# Side-chain swaps in a minibinder against a YokE-like PH domain protein

A methionine in a surface loop, with a proline beside it and a tyrosine on a nearby strand, gives this site a hydrophobic patch amid polar and charged neighbours. The target is a YokE-like PH domain-containing protein from Pseudomonadota, and the binder is a helical miniprotein of 67 residues. All structures and binding effects described here are predicted by computation, and none has been measured in a laboratory.

Target sequence: MNNLQVSMNHKKITIDNNIVIDFMEEFPNKLKEFFTLSGNSYVFDREITYLSEKANIIIVISHKIKIYIIFKDYIYLDNTILNSKIVRRFIKKYPILASSYELINPMKLEFKNSNIVWDCLSFTYDAKQAAITLLITTLN

Starting binder: MSMTKEEIIKSKEFKDWLIRMFKDVRLKDESEEEIKKDVAELLSNPSSRDNLLTLAKFYLVDKEKQQ

That methionine is the target's Met107, and the binder's second and fourth helices both lie against it. Each step changes the parent sequence, meaning the best design so far, and is compared with it. Residues named with numbers up to 67 belong to the binder, and those with higher numbers belong to the target.

Step 1. Lysine goes in place of Leu55, a fourth-helix residue that rests against the target's Met107, Tyr125 and Ala127. The swap is predicted to impair binding severely and is dropped. No reliable model of the complex emerges, but a likely cause is the cost of burying a charge among largely nonpolar groups.

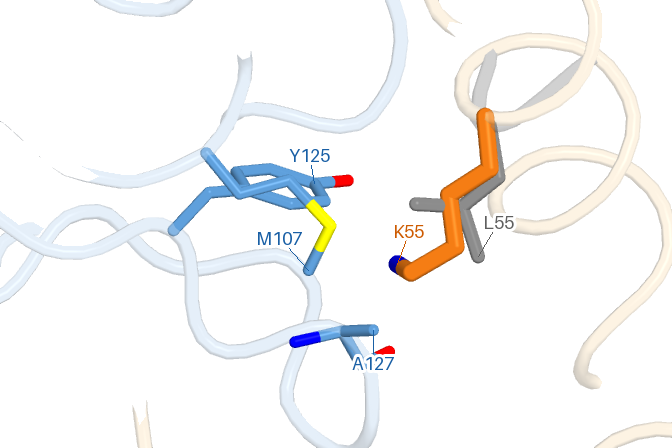
Lysine in place of Leu55, overlaid on the parent's pose near target Met107, Tyr125 and Ala127, with the old side chain gray, the new one orange and target residues blue. Throughout, dashed lines are the polar contacts of just the one model drawn; the description keeps to bonds found in a majority of the models.

Step 2. Three swaps come together: valine in place of Leu42, lysine in place of Phe58 and glutamate in place of Asp62. Leu42, on the third helix, only grazes the target's Ala127. On the fourth, Phe58 nestles among Leu77, Asn79, Thr80, Pro106, Met107 and Tyr125, while Asp62 meets Pro106. Predicted binding is greatly impaired, and the variant has no dependable placement. Losing the well-surrounded ring is the obvious suspect, though this step cannot separate the three.

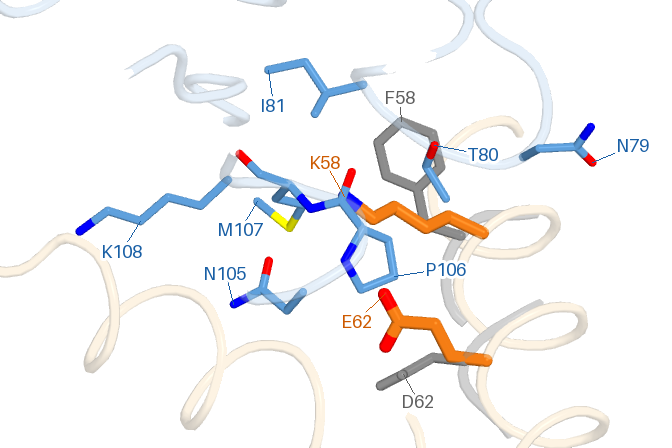
Lysine in place of Phe58 and glutamate in place of Asp62, overlaid on the parent's pose near target Asn79, Pro106 and Met107.

Step 3. Leucine in place of Asp62 offers the target's Pro106 a hydrophobic neighbour instead of an acidic one. The change is predicted to impair binding heavily, and the bound arrangement is uncertain. The old contact does not explain this result, although a position so near the binder's end may be exposed enough to prefer a small polar group.

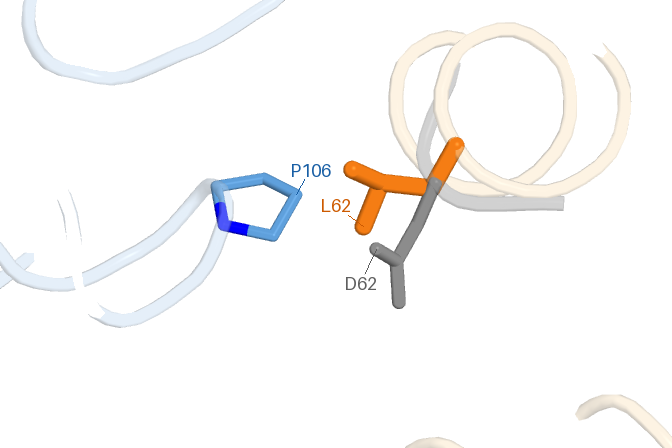
Leucine in place of Asp62, overlaid on the parent's pose beside target Pro106.

Step 4. Leucine in place of Phe58 puts a smaller hydrocarbon into the hollow lined by the target's Leu77, Pro106, Met107 and Tyr125. A large impairment of binding is predicted, with no trustworthy contacts to inspect. Hydrophobicity alone seems insufficient here, since leucine probably cannot span the surface that a flat aromatic ring covers.

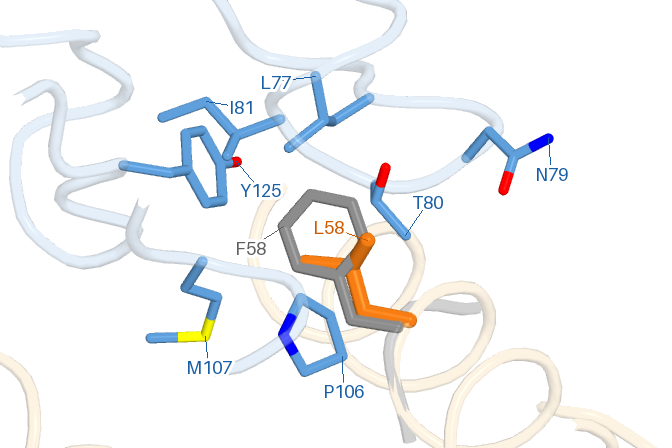
Leucine in place of Phe58, among target Leu77, Pro106, Met107 and Tyr125.

Step 5. On the second helix, lysine goes in place of Phe22, whose ring leans on the target's Ala127. This is predicted to impair binding, though less drastically than the preceding swaps. The variant's position on the target is unclear. Alanine offers a methyl group for a ring to cover, but presumably nothing to compensate a charge.

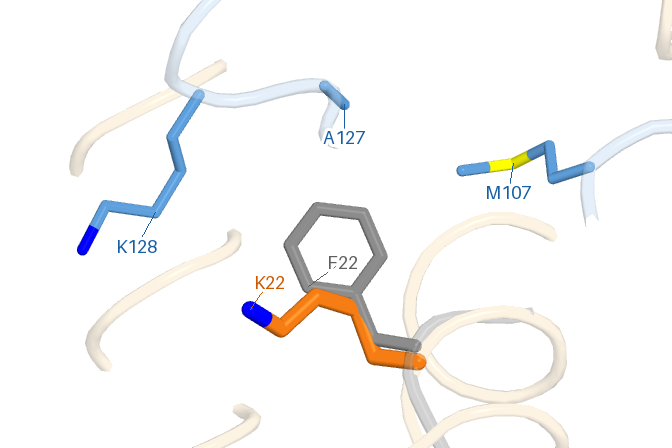
Lysine in place of Phe22, overlaid on the parent's pose near target Met107, Ala127 and Lys128.

Step 6. Lysine in place of Phe58 now appears alone, removing the ring that reaches from the target's Leu77 to Met107. Binding is predicted to be sharply impaired, and no convincing complex forms in the model. This swap is therefore enough to give a loss like that of step 2, probably because it gives up broad packing and brings a charge into the hollow.

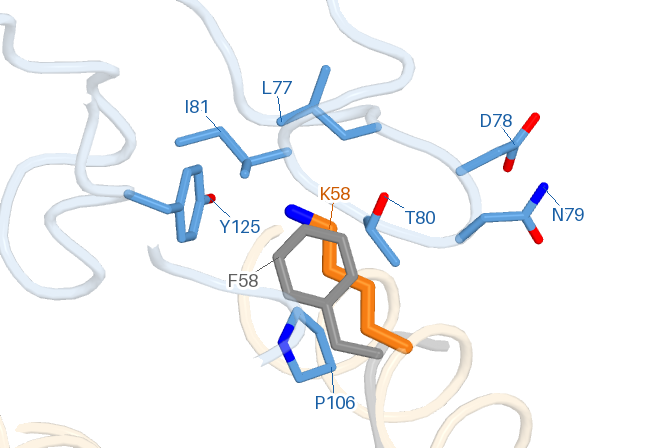
Lysine in place of Phe58, overlaid on the parent's pose near target Leu77, Asn79, Pro106 and Tyr125.

Step 7. Asparagine goes in place of Val61, which sits late in the fourth helix against the target's Asn79. The prediction is impaired binding, without a settled docking geometry. Two amides could in principle hydrogen-bond, but that requires good alignment, and valine's compact nonpolar surface may simply fit better.

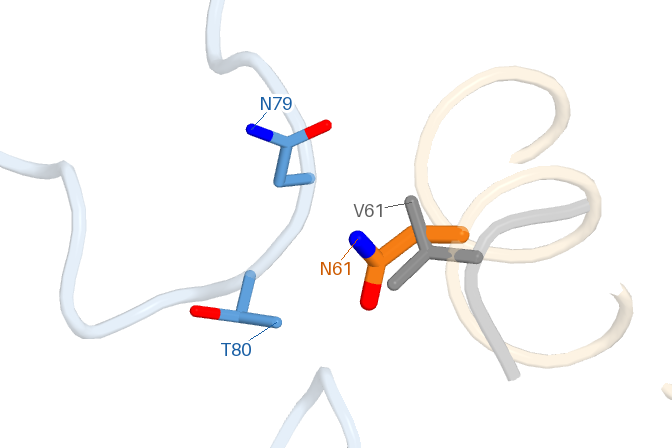
Asparagine in place of Val61, beside target Asn79 and Thr80.

Step 8. Arginine in place of Leu55 returns to the position facing the target's Met107, Tyr125 and Ala127. It is predicted to impair binding greatly, and the binder cannot be placed with confidence. Arginine can stack on tyrosine, but its agreement with lysine in step 1 suggests that this spot has little tolerance for a long, charged side chain.

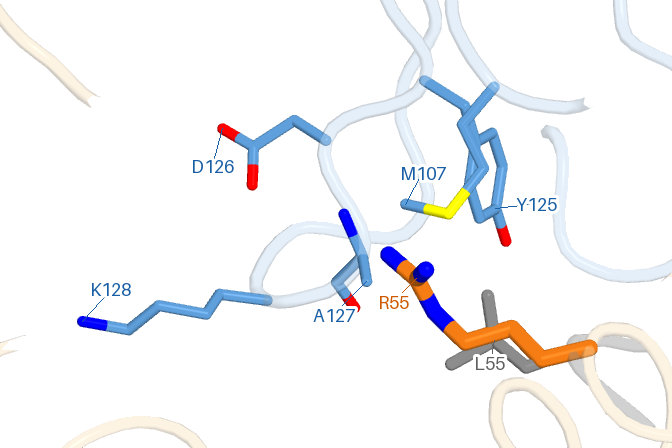
Arginine in place of Leu55, overlaid on the parent's pose near target Met107, Tyr125 and Ala127.

Step 9. This variant has tyrosine in place of Asp24, methionine in place of Leu42 and phenylalanine in place of Thr54. Asp24, on the second helix, hardly reaches the target's Asn105 and Lys108, and Leu42 skims Ala127. Thr54, on the fourth, hydrogen-bonds to the Ile75 backbone and touches Ile75 and Leu77. Together the swaps are predicted to impair binding severely, leaving the interface undefined. Phenylalanine cannot make threonine's hydrogen bond and may crowd the target loop, but the other swaps could contribute.

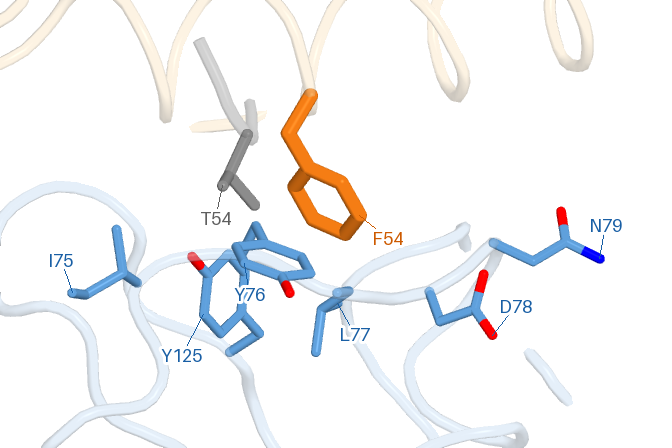
Phenylalanine in place of Thr54, near target Ile75, Tyr76, Leu77 and Tyr125.

Step 10. Tryptophan goes in place of both Val25 and Asp50, with methionine in place of Leu55. Val25, on the second helix, contacts the target's Met107, Lys108 and Thr124. Asp50, on the fourth, hydrogen-bonds to Tyr76, and Leu55 covers the Met107 patch. Modelled binding is strongly impaired, and no credible complex results. Two bulky rings may be too much for sites that held small residues, although no single swap can be blamed.

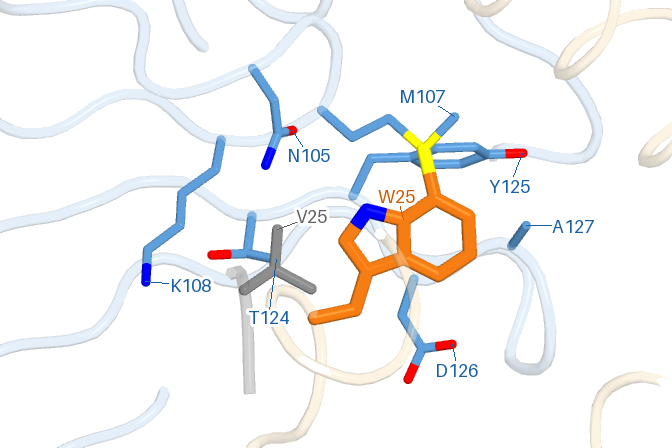
Tryptophan in place of Val25, near target Met107, Lys108 and Thr124.

Step 11. The swaps are serine in place of Asp24, proline in place of Asp38 and arginine in place of Asn51. Asp24 only brushes the target's Asn105 and Lys108, while Asp38, on the third helix, forms a salt bridge with Lys128. Asn51, on the fourth, hydrogen-bonds to Tyr125 and the Ala127 backbone. The combination is predicted to improve binding greatly and becomes the parent sequence. Ser24 hydrogen-bonds to Asn105 and, through its own backbone, to Lys108. Arg51 gives up the Tyr125 bond but engages the backbone of both Ala127 and Lys128, and lies against Ile75 and Ala130. Pro38 touches Lys128 without a salt bridge, and Val25 loses contact with Lys108. The new hydrogen bonds plausibly drive the gain, but this step alone cannot divide the credit.

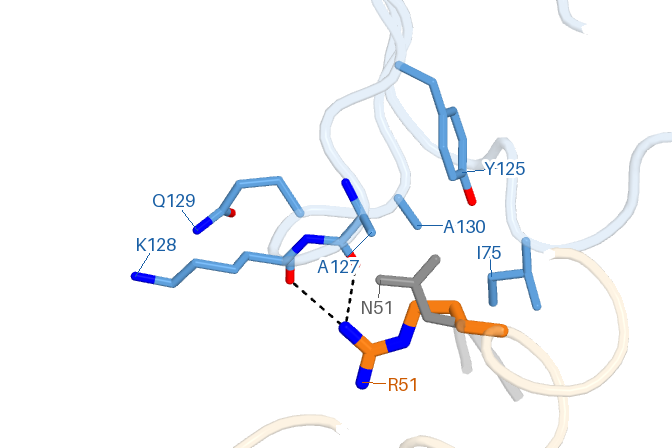
Arginine in place of Asn51, near target Ile75, Tyr125, Ala127, Lys128 and Ala130.

Step 12. Aspartate in place of Ser24 restores the starting residue where serine bonds to the target's Asn105 and Lys108. This single reversal is predicted to impair binding sharply, so serine stays. Asp24 makes only glancing contact with those partners. Elsewhere, the binder's Phe22 shifts from Lys128 toward Met107, and Val25 regains Lys108. An acid near a lysine looks attractive on paper, yet the small neutral serine apparently suits the local hydrogen-bond geometry much better.

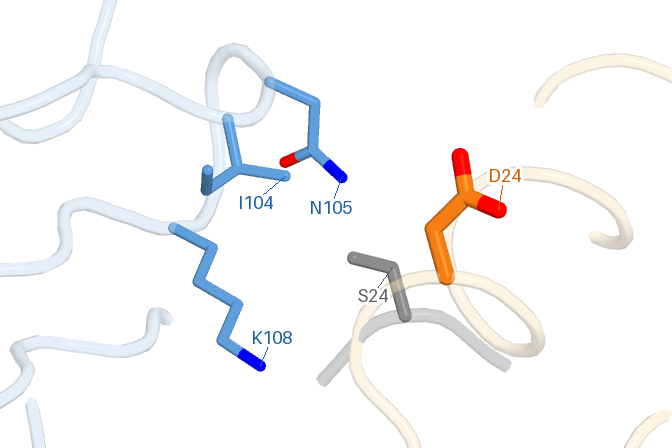
Aspartate in place of Ser24, beside target Ile104, Asn105 and Lys108.

Step 13. Aspartate in place of Pro38 restores another starting residue, where proline rests on the target's Lys128. The swap is predicted to improve binding and is carried forward into the parent sequence. Asp38 keeps the contact and recovers the salt bridge, while the binder's Leu27 gains a contact with Thr133. Charge pairing is a likely reason, and the third helix may also benefit because proline lacks the backbone NH used in helical hydrogen bonds.

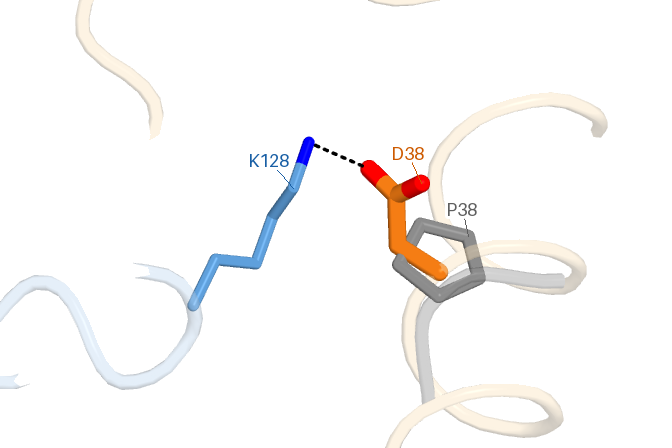
Aspartate in place of Pro38, beside target Lys128.

Step 14. Lysine goes in place of Ser2, asparagine in place of Arg51 and glutamate in place of Asp62. Ser2, at the binder's tip, has no lasting target contact. Arg51 holds the backbone of the target's Ala127 and Lys128 and touches Ala130, and Asp62 adjoins Pro106. The set is predicted to impair binding heavily, and its placement is unresolved. Losing arginine's reach is a reasonable explanation, but step 3 shows that position 62 is sensitive too.

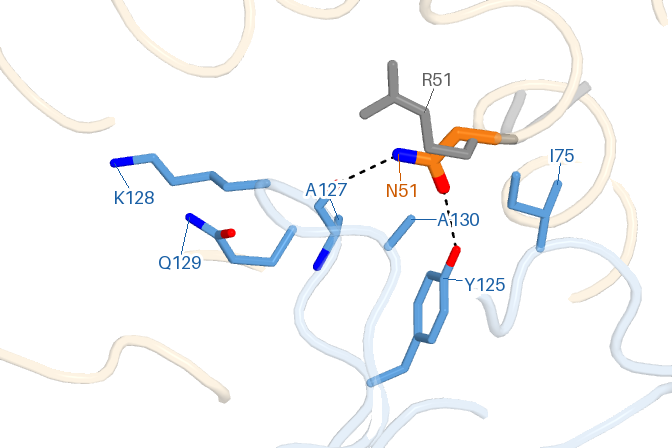
Asparagine in place of Arg51, near target Tyr125, Ala127, Lys128 and Ala130.

Step 15. Glycine in place of Ser24 removes the side chain from the residue bonded to the target's Asn105 and Lys108. Computed binding is greatly impaired. The backbone bond to Lys108 survives and Phe22 picks up Met107, but the Asn105 bond disappears. Together with step 12, this points to the serine hydroxyl, although glycine's flexibility may also loosen the helix.

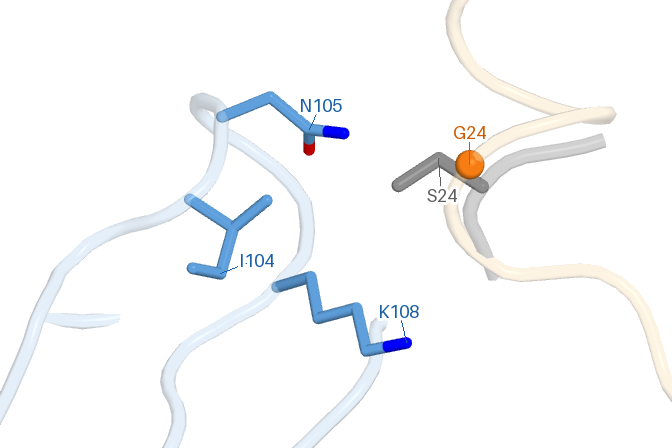
Glycine in place of Ser24, beside target Ile104, Asn105 and Lys108.

Step 16. Threonine goes in place of Asp50, which lies against the target's Tyr76 and hydrogen-bonds to it. The swap is predicted to impair binding and is not kept. Thr50 contacts Ile75 instead, the binder's Lys57 now touches and bonds to Tyr76, and Thr54 gains a bond to the Leu77 backbone. These additions apparently fail to repay the loss of the carboxylate's pairing with tyrosine, a reminder that more contacts need not mean a better interface.

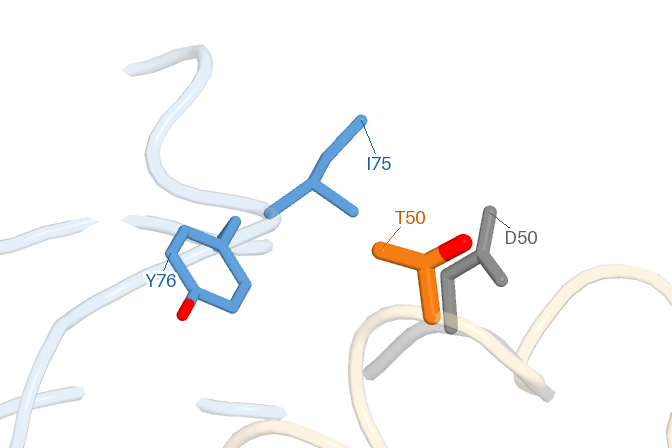
Threonine in place of Asp50, beside target Ile75 and Tyr76.

Step 17. Alanine in place of Leu27 accompanies asparagine in place of both Asp50 and Arg51. Leu27, in a binder loop, lies on the target's Tyr68 and Thr133 and bonds to Tyr68 through its backbone. Asp50 pairs with Tyr76, and Arg51 with the Ala127 and Lys128 backbone. A large impairment of binding is predicted. Ala27 makes no steady contact, and Asn50 only skims Ile75 and Tyr76. Asn51 bonds to Tyr125 and Ala127 and touches Ala130, but misses Lys128. The losses at these separate sites may well add up.

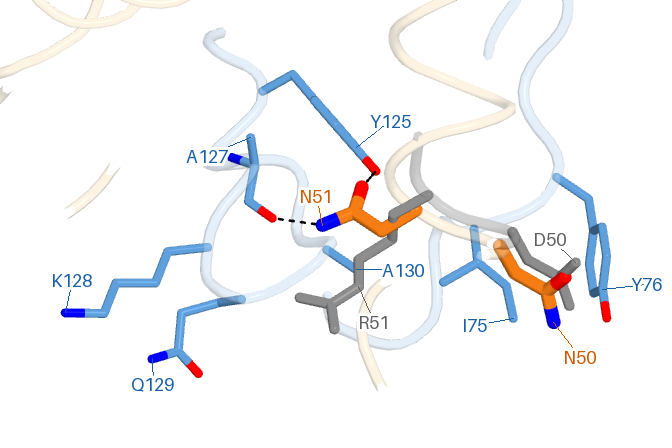
Asparagine in place of both Arg51 and Asp50, near target Ile75, Tyr76, Tyr125, Ala127 and Lys128.

Step 18. Aspartate goes in place of Ser24, leucine in place of Val25 and tyrosine in place of Lys57. Ser24 bonds to the target's Asn105 and Lys108, Val25 sits against Met107 and Thr124, and Lys57 forms a salt bridge from the fourth helix to Asp78. The trio is predicted to impair binding severely and yields no reliable interface. Aspartate alone is costly in step 12, so the effects of the larger leucine and the removed charge remain unknown.

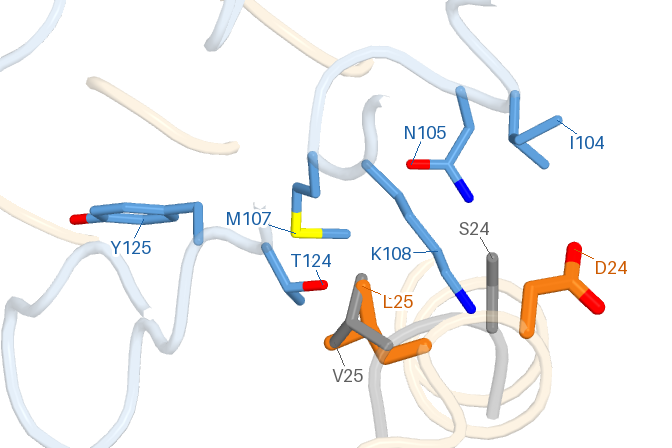
Leucine in place of Val25 and aspartate in place of Ser24, near target Asn105, Met107, Lys108 and Thr124.

Step 19. This variant carries asparagine in place of Ser24, phenylalanine in place of Leu27 and lysine in place of Leu42. In the parent sequence, Ser24 engages the target's Asn105 and Lys108, Leu27 covers Tyr68 and Thr133, and Leu42 just reaches Ala127. Binding is predicted to be strongly impaired, with the complex too uncertain to read. Replacing serine is a plausible cause given the other variants at that position, though none of these swaps is tested alone.

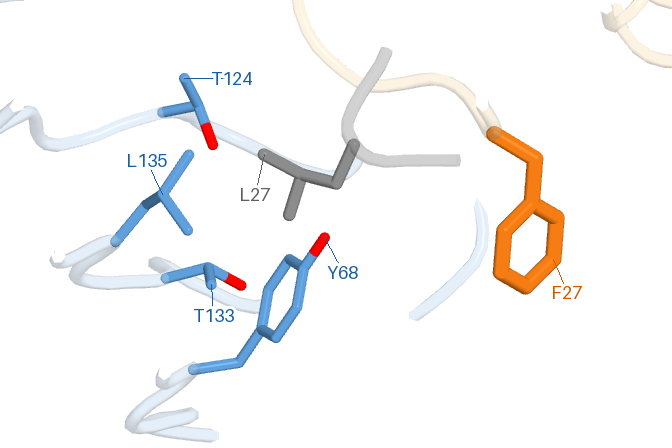
Phenylalanine in place of Leu27, overlaid on the parent's pose near target Tyr68, Thr124, Thr133 and Leu135.

The best design in the series is the parent sequence from step 13. It differs from the start only by serine in place of Asp24 and arginine in place of Asn51. Its interface is modelled with confidence, and its predicted binding is greatly improved over the start.

Final binder: MSMTKEEIIKSKEFKDWLIRMFKSVRLKDESEEEIKKDVAELLSNPSSRDRLLTLAKFYLVDKEKQQ

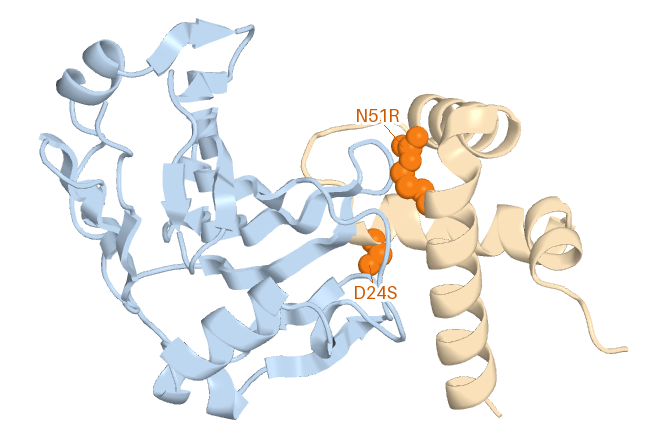
The final complex, with the target pale blue, the binder pale orange and the changed side chains, Ser24 and Arg51, as orange spheres.

Against this target, the predictions favor a closely fitted hydrophobic centre. That means an aromatic ring at binder position 58 for the hollow between the target's Leu77, Pro106, Met107 and Tyr125, leucine at 55 beside it, and phenylalanine at 22 over Ala127. The binder's Met21, Val25 and Leu27 extend the modelled packing, although no single swap tests them.

Around that centre, the predictions favor well-matched polar groups: serine at 24 for the target's Asn105, aspartate at 38 for Lys128 and aspartate at 50 for Tyr76. Arginine at 51 appears suited to the backbone of Ala127 and Lys128, as do threonine at 54 to the Ile75 backbone and lysine at 57 to Asp78, but these positions change only alongside others. At the edge, valine is preferred to asparagine at 61, and aspartate to leucine at 62. The predictions argue against positive charges at 22, 55 or 58, shrinking the ring at 58 to leucine, proline at 38, and giving up the serine at 24.